The starting design is an antibody Fv modelled against the DNA repair protein RadC from Negativicutes, where it sits across a helical stretch and the neighboring loops. All structures and outcomes here come from computation, and none has been measured in an experiment.

Target sequence: MKYVQRYDIRLVRDGRIAVDATPIIRTPQDTLPVLEPELSELAYERFIALALSTKNHVIAVLPVSSGSLNASIVHPRELFQRAILANCASLILAHNHPSGDPAPSPEDLALTRKLIDAGLLLDIPVLDHIVLGYGRYVSFKERGLL

Starting design: VH: QVQLKESGPGLVAPSQSLSITCTVSGFSLTDYSVNWVRQPPGKGLEWLGMILADGDTHYNSALKSRLSISKDNSKSQVFLKMNSLHTDDTARYYCARSYGRPLRYWGQGTTLTVSS VL: DIQMTQSPASLSASVGETVTITCRASGNIDVYLAWYQQKQGKSPQLLVYYVRFLKDGVPSRFSGSGSGTQYSLKINSLQPEDFGSYYCQHSRTHPRTFGGGTKLEIK

Co-folded model of the target and the binder:
């Protein structure tokens, strides 16, 4: 008897995030019920993405990295394999600055451009990038940085 | 189930020191901040301070010289200590856990009476 | 430090009325404003956060609004269970101060 291997692929749920209502993203402020619990008051940087449906519902939070951010740590392959498996229509990127200053660094700008370009190629657009600081946040979209 | 329970001495004389313990369950103190809030009889809420998951503390500016917040992560306990008690410190004392900054989970509170 | 000025200090209203409670911050608190409800003899409970998001189980007759330094909590069609005290709190910076409170009494 001979066999051919059969494989399947799926996301593994590693937890859940408590929300009071399904988040629907119309403005950057709508991301805060999900982003603040995940990113606020951390002593280190964390990068996540919100997977959105065609109706802008948050369908998953996709952890990507922890620790210092740079292009070598946050790779399009890692983000978009998660996004494809989540079957999302679009993404919102987010990370925090432990310094408290949410102003995007040159590294943040370069990384965001790279991820936007990959999203356009895959037809999973990156709609925004949110940076959380101390008592403030920055939306790339609101600042014209996309 | 997230729970917080305050325990303290109930009655203390003026000029003495106070220690109130918040015992938590359903979460780890290494993951969440805990806040202290008090309410004098018939009056409003007063934020006293907080201890962050990493152990950093922040205090009410008017009370900072008399307050100390600490925790024991392994015992799931947060401690509020206050020196030089006045009768004005008579209040119900609450501990509360943050989730994304709002205070989502509150203890029942414990009453402290400062009286001779 | 940012101080929160809440008004009115007390308010009487009938069931079915619409009431508005206001908070003014002494400095910009952006979106970091929450409202708490406290019924007599009970612990405070989160009602509204980040200005306008309702905690799960809070009826849609409650709504929050405002920006910068001026914020409001509106209660449409007041119900008997809505009486009690209401507090705003900012959490933008430390200290995370509360407003002075509003006692809402049903006529």
């Amino acid at each position: 008897m001979k066999y051919v291997q059969r494989y399947d692929i799926r996301l593994v749920r590693d937890g859940r995030i408590a929300v009071d209502a399904t988040p629907i993203i119309r403005t950057p402020q709508d991301t805060l019920p999900v982003l603040e619990p995940e990113l606020s008051e951390l002593a280190y940087e964390r990068f996540i993405a919100l997977a959105l449906s065609t109706k802008n519902h948050v369908i998953a939070v996709l952890p990507v990295s922890s620790g210092s951010l740079n292009a070598s740590i946050v790779h399009p392959r890692e983000l978009f394999q998660r996004a494809i498996l989540a079957n999302c229509a679009s993404l919102i990127l987010a990370h925090n600055h432990p310094s408290g200053d949410p102003a995007p660094s040159p590294e943040d700008l370069a990384l965001t451009r790279k991820l936007i370009d990959a999203g356009l190629l895959l037809d999973i657009p990156v709609l925004d990038h949110i940076v959380l600081g101390y008592g403030r946040y920055v939306s790339f979209k609101e600042r014209g940085l996309l | 189930q997230v729970q917080l329970k305050e325990s303290g001495p109930g009655l203390v004389a003026p000029s003495q020191s106070l220690s109130i313990t918040c015992t938590v369950s359903g979460f780890s103190l290494t993951d969440y901040s805990v806040n202290w809030v008090r309410q004098p009889p018939g009056k409003g809420l007063e934020w006293l301070g907080m201890i962050l998951a990493d152990g950093d503390t922040h205090y009410n500016s008017a009370l900072k010289s008399r307050l100390s917040i600490s925790k024991d992560n392994s015992k799931s306990q947060v401690f509020l200590k206050m020196n030089s008690l006045h009768t004005d410190d008579t209040a119900r004392y609450y501990c509360a856990r943050s989730y994304g900054r709002p205070l989502r989970y509150w203890g029942q509170g414990t009453t402290l009476t400062v009286s001779s | 430090d940012i101080q929160m000025t809440q008004s009115p200090a007390s308010l009487s209203a009938s069931v079915g009325e619409t009431v508005t409670i206001t908070c003014r911050a002494s400095g910009n608190i952006d979106v970091y404003l929450a409202w708490y409800q406290q019924k007599q003899g009970k612990s405070p409970q989160l009602l509204v956060y980040y200005v306008r998001f309702l905690k799960d189980g809070v009826p849609s007759r409650f709504s929050g609004s405002g920006s910068g330094t001026q914020y409001s909590l509106k209660i449409n069609s007041l119900q008997p269970e809505d009486f009690g005290s209401y507090y705003c709190q900012h959490s933008r910076t430390h200290p995370r101060t509360f407003g002075g409170g509003t006692k809402l009494e049903i006529k």

Residues are numbered sequentially along each chain, without an antibody numbering scheme. The site is acidic, and binder arginines form salt bridges across it: heavy Arg104 with target Asp20, light Arg52 with target Asp30, heavy Arg101 with target Glu36 and light Arg96 with target Glu41. Light Tyr49, Tyr50 and Phe53 gather around target Pro33, while light CDR3 meets the target loop from Tyr134 to Arg136. Each round is compared with the baseline, the best design so far.

In round 1, light R92H with light T93E is predicted to be advantageous, and the pair enters the baseline. Light Arg92 holds a positive charge close to target Arg136. Histidine keeps the hydrogen bond to the backbone of target Gly135 and rests against Arg136, plausibly relieving the repulsion. Light Glu93 only grazes target Tyr134, where threonine packs, but its charge may also suit the nearby arginine. The two contributions cannot be separated.

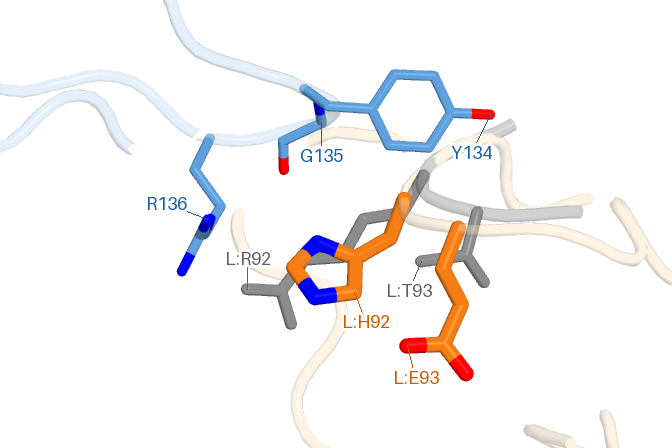
Light R92H and T93E beside target Tyr134, Gly135 and Arg136, with old side chains gray, new ones orange and target residues blue. Each close-up shows one of several predicted models, with close polar atoms joined by dashes; the discussion ignores those that don't recur across predictions.

Round 2 tests light H94R, which is predicted to be tolerated, leaving the baseline unchanged. Like histidine, arginine packs against and hydrogen-bonds to target Tyr134, and it adds a salt bridge to target Glu41. That bridge may be worth little because light Arg96 already pairs with the same carboxylate.

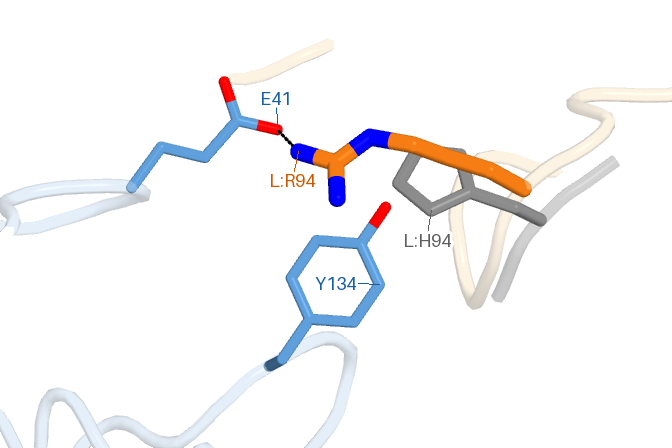
Light H94R with target Glu41 and Tyr134.

Heavy D54W, in round 3, is favored by the calculation and carried forward. The aspartate in heavy CDR2 scarcely reaches target Ala43, whereas tryptophan lies across target Glu41, Leu42 and Ala43. Hydrogen bonds also appear from heavy Ser33 and Ser98 to target Glu41, and from the heavy Gly100 backbone to target Ser40, although light Arg96 loses its bonds to the target. The gain probably reflects a closer fit of the heavy chain to this loop.

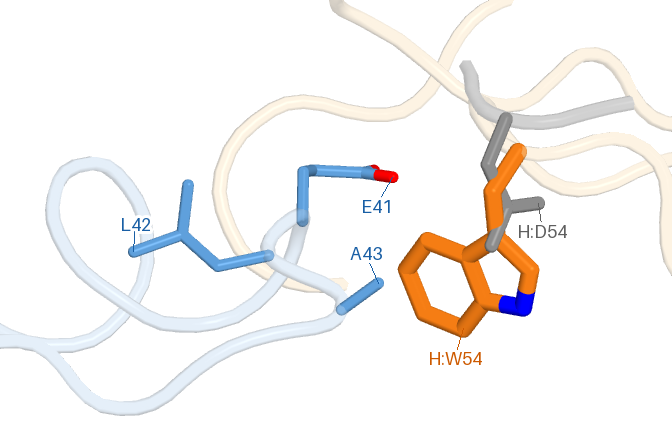
Heavy D54W with target Glu41, Leu42 and Ala43.

In round 4, light R52K is predicted to be tolerated but is not adopted. Lysine preserves the salt bridge to target Asp30 and gives up arginine's hydrogen bonds to target Thr27 and Gln29, which therefore seem dispensable.

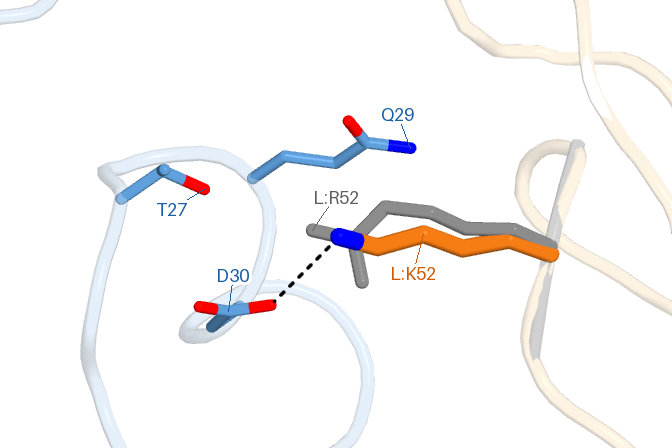
Light R52K with target Thr27, Gln29 and Asp30.

Round 5 combines heavy Y99S and G100S, and the calculation strongly disfavors them, so the baseline stands. Tyr99, in heavy CDR3, packs against target Ala18 and Pro37 and hydrogen-bonds to the Ala18 backbone. Serine is too short to do the same. Heavy Ser100 gains contact with target Glu36 and Pro37 but lacks glycine's backbone bond to target Ser40, and heavy Ser33 releases target Glu41. Either the missing ring or the added side chain could be responsible.

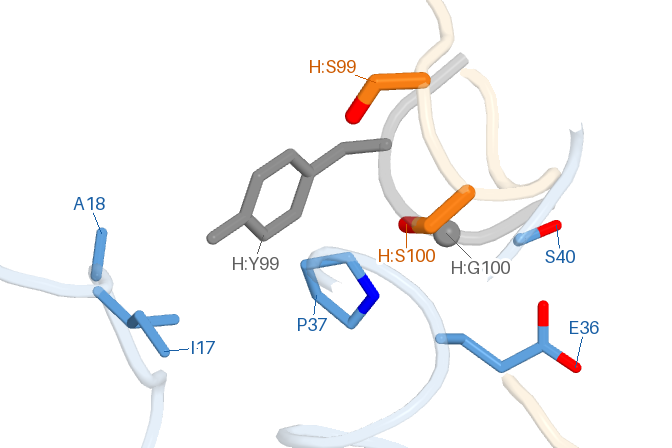
Heavy Y99S and G100S with target Ala18, Glu36, Pro37 and Ser40.

Light V31D, the change in round 6, is predicted to be severely damaging and is discarded. The valine in light CDR1 rests on target Gln29. The variant cannot be placed reliably on the target, so its contacts offer no explanation, though a carboxylate may be costly to desolvate beside an acidic surface.

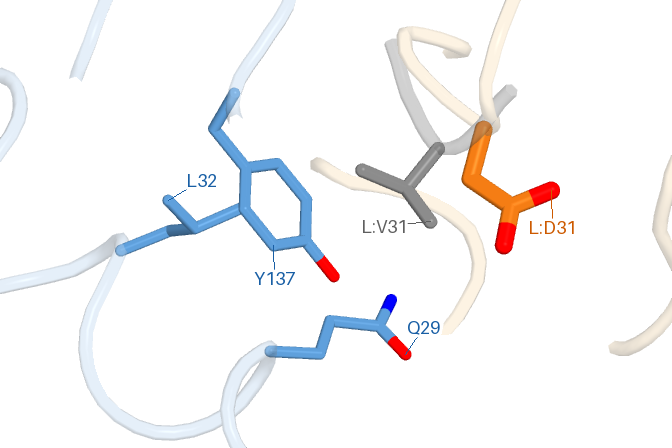
Light V31D, laid onto the earlier design's pose, with target Gln29, Leu32 and Tyr137.

In round 7, heavy R101L with light H94R is predicted to be advantageous and becomes the baseline. Heavy Arg101 forms a salt bridge with target Glu36 and a hydrogen bond to the target Gly133 backbone. Leucine gives these up and settles against target Ser40, Glu41 and Tyr134. Light Arg94 pairs with target Glu41, and heavy Leu52 now touches that residue too. Because H94R alone makes no difference in round 2, leucine's nonpolar packing is an appealing explanation. However, light Arg96 has since lost its bridge to target Glu41, so the new arginine may be more useful here.

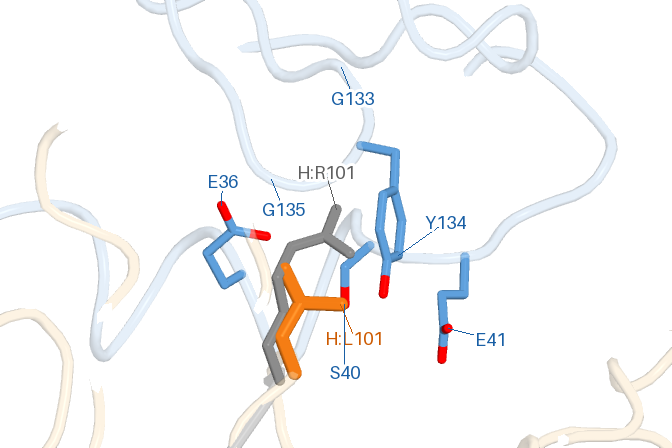
Heavy R101L with target Glu36, Ser40, Glu41 and Tyr134.

Round 8 introduces light Y49S and Y50P, which are disfavored and dropped. Light Tyr49, a framework residue, hydrogen-bonds to target Asp20 and covers target Pro33, while serine makes no lasting contact. Light Tyr50 spans target Leu32, Pro33 and Glu36 and bonds through its backbone to target Gln29. Proline retains only Leu32. Reduced aromatic cover over the helix is the likely cost.

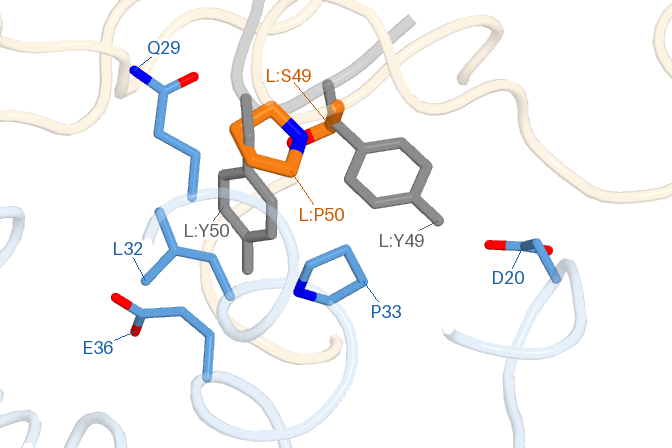
Light Y49S and Y50P with target Asp20, Gln29, Leu32, Pro33 and Glu36.

Heavy G100K with light R52Y, in round 9, is predicted to be highly damaging, and neither is kept. Heavy Gly100 only skims the target helix. Lysine packs against target Pro33 and Pro37 and bonds to the target backbone, but heavy Tyr99 loses its packing on target Ala18 and heavy Leu101 leaves target Ser40. Light Tyr52 replaces the salt bridge to target Asp30 with a hydrogen bond. The lost neighboring contacts suggest that lysine displaces its loop, although its effect is not isolated.

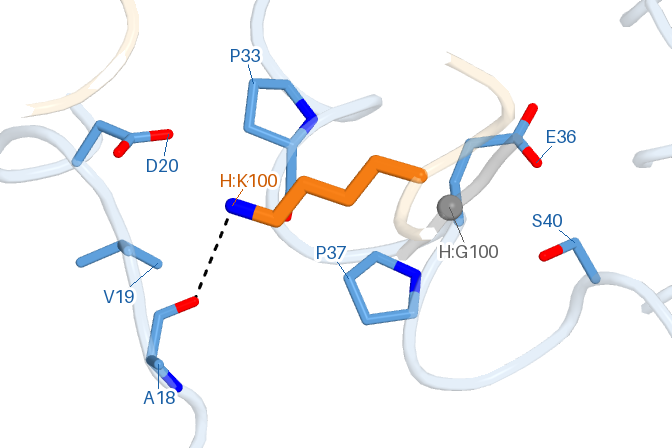
Heavy G100K with target Ala18, Pro33, Glu36, Pro37 and Ser40.

In round 10, heavy S33Y and G100H are strongly disfavored and set aside. Tyrosine lies against target Glu41 without serine's hydrogen bond, and histidine presses on target Glu36 and Pro37. Heavy Leu52, Trp54 and Tyr99 all give up interactions, consistent with too much bulk where small residues allow a close approach.

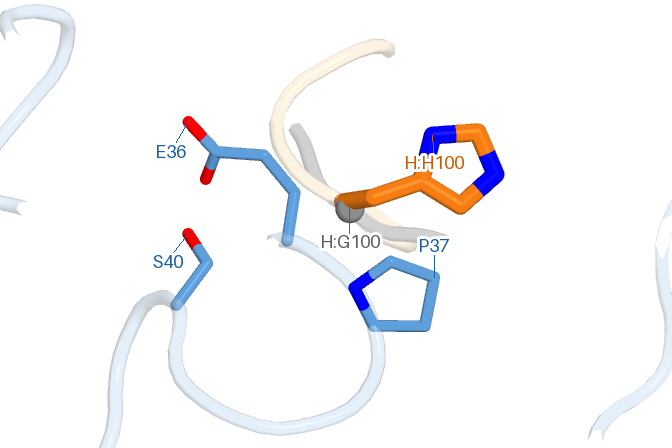
Heavy G100H with target Glu36, Pro37 and Ser40.

Round 11 pairs light R52S with light R96N, a combination predicted to be tolerated that does not replace the baseline. Serine loses the salt bridge to target Asp30 and the hydrogen bond to target Gln29. Asparagine hydrogen-bonds to target Tyr134, which light Arg96 by now only brushes. Either the Asp30 bridge matters little or the second change offsets its loss.

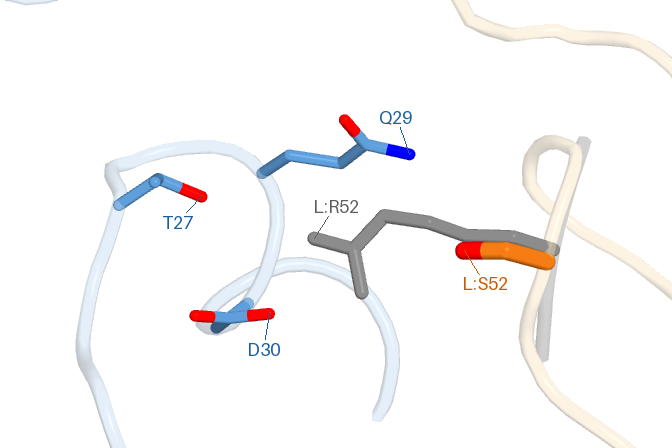
Light R52S with target Thr27, Gln29 and Asp30.

Light Y50F, in round 12, is neutral in the calculation, and tyrosine stays. Phenylalanine reproduces the packing on target Leu32, Pro33 and Glu36 and the backbone bond to target Gln29, suggesting that the hydroxyl adds little to the ring.

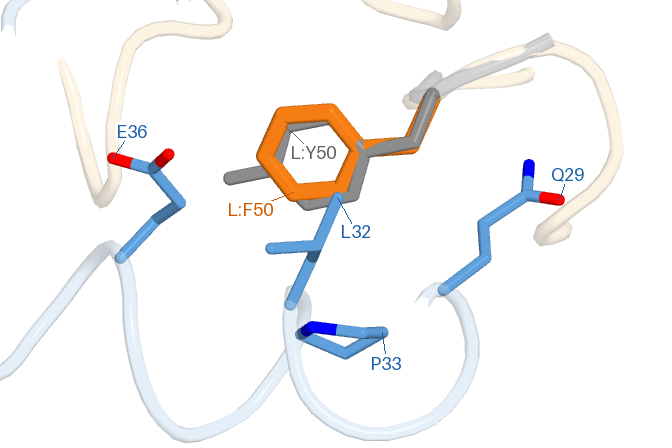
Light Y50F with target Gln29, Leu32, Pro33 and Glu36.

In round 13, heavy W54L with heavy G100D is predicted to be damaging and is not retained. Leucine makes only marginal contact with target Ala43, in the loop that tryptophan covers. Aspartate sits against target Glu36 and Pro37, bringing like charges together, and heavy Tyr99 lets go of target Ala18. Lost packing, crowding and repulsion may all contribute.

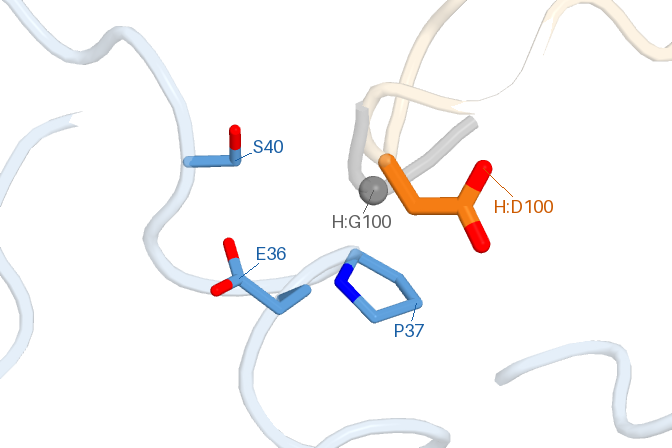
Heavy G100D with target Glu36, Pro37 and Ser40.

Round 14 tests heavy W54Y, which is predicted to be tolerated, and the baseline keeps tryptophan. Tyrosine holds target Ala43 but not Glu41 or Leu42, so the full reach of the larger ring appears unnecessary in this setting.

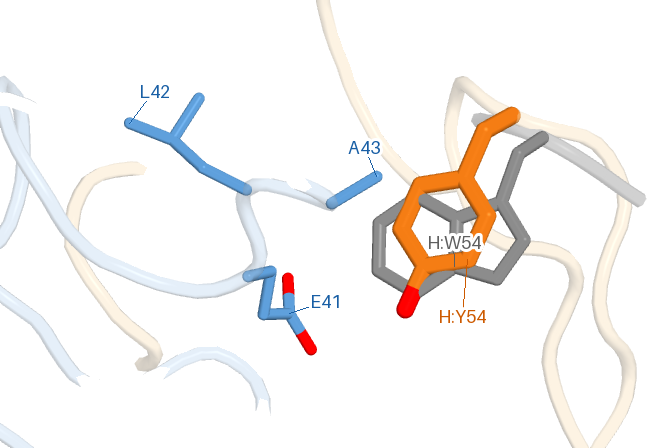
Heavy W54Y with target Glu41, Leu42 and Ala43.

Heavy W54D with heavy R104Y, in round 15, is neither favored nor disfavored, so the baseline holds. The restored aspartate touches only target Ala43, while heavy Tyr104 exchanges the salt bridge to target Asp20 for a hydrogen bond and packing. Undoing round 3 might be expected to cost something. The tyrosine may compensate, or tryptophan may matter less than it did.

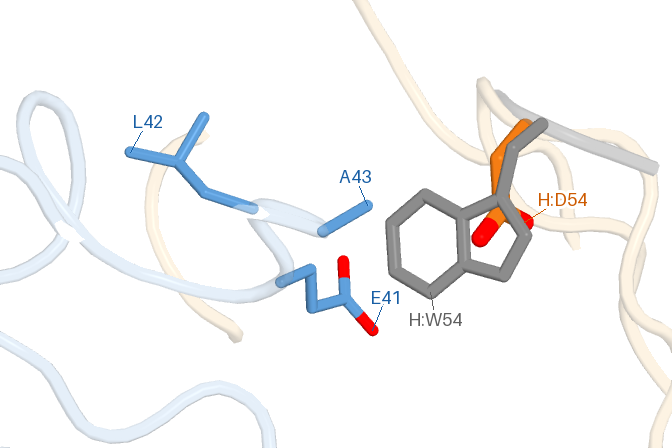
Heavy W54D with target Glu41, Leu42 and Ala43.

In round 16, light Y32L and Y50R are predicted to be severely damaging and are rejected. Light Tyr32 hydrogen-bonds to target Glu36 and packs along target Gly135, Arg136 and Tyr137, linking helix and loop. Leucine reaches only Gly135. Light Arg50 gains a salt bridge to target Glu36 and a bond to the target Gly135 backbone, but leaves target Pro33. The new polar contacts apparently cannot replace the two rings.

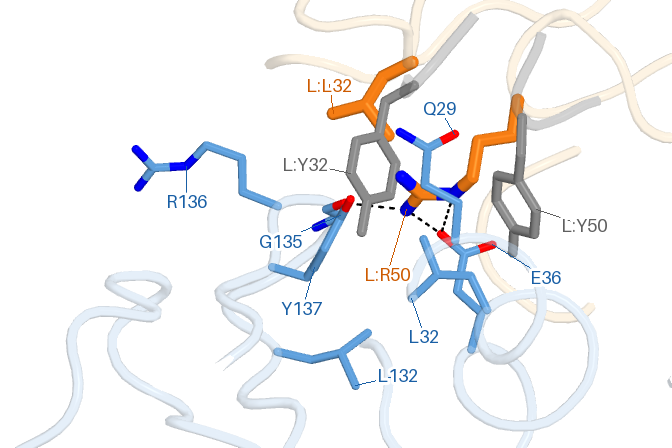
Light Y32L and Y50R with target Leu32, Glu36, Gly135, Arg136 and Tyr137.

The best design overall is the round 7 baseline, which carries heavy D54W and R101L with light R92H, T93E and H94R. The calculation strongly favors it over the start and models its interface with confidence.

Final design: VH: QVQLKESGPGLVAPSQSLSITCTVSGFSLTDYSVNWVRQPPGKGLEWLGMILAWGDTHYNSALKSRLSISKDNSKSQVFLKMNSLHTDDTARYYCARSYGLPLRYWGQGTTLTVSS VL: DIQMTQSPASLSASVGETVTITCRASGNIDVYLAWYQQKQGKSPQLLVYYVRFLKDGVPSRFSGSGSGTQYSLKINSLQPEDFGSYYCQHSHERPRTFGGGTKLEIK

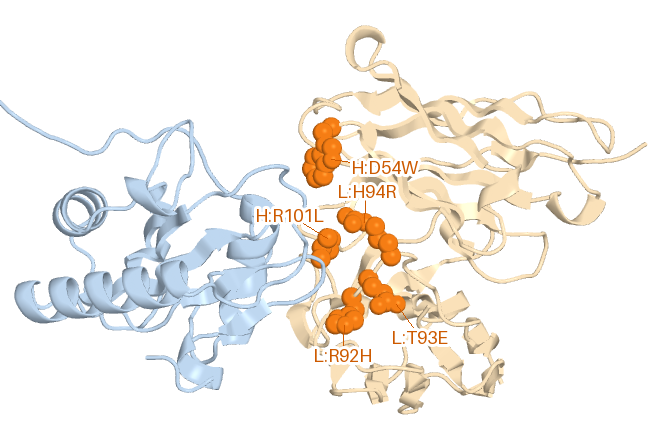
The final complex, with the target pale blue, the binder pale orange and side chains that differ from the start as orange spheres.

Against this target, the predictions favor aromatic cover over the helical stretch, from light Tyr32, Tyr49, a tyrosine or phenylalanine at light 50, and heavy Tyr99, though the evidence comes mostly from paired changes. Near target Arg136 they prefer light His92 with Glu93, which forms a salt bridge to it in the final model. Around target Glu41 they favor small hydrogen-bond donors at heavy 33 and 98, leucine at heavy 101 together with arginine at light 94, and, less strictly, an aromatic residue at heavy 54. Light 52 appears permissive. The changes to avoid are aspartate in place of light Val31, removal of the central rings, and replacement of heavy Gly100, which is disfavored in every pairing tried. Although the site is acidic, an added salt bridge does not by itself ensure better predicted binding.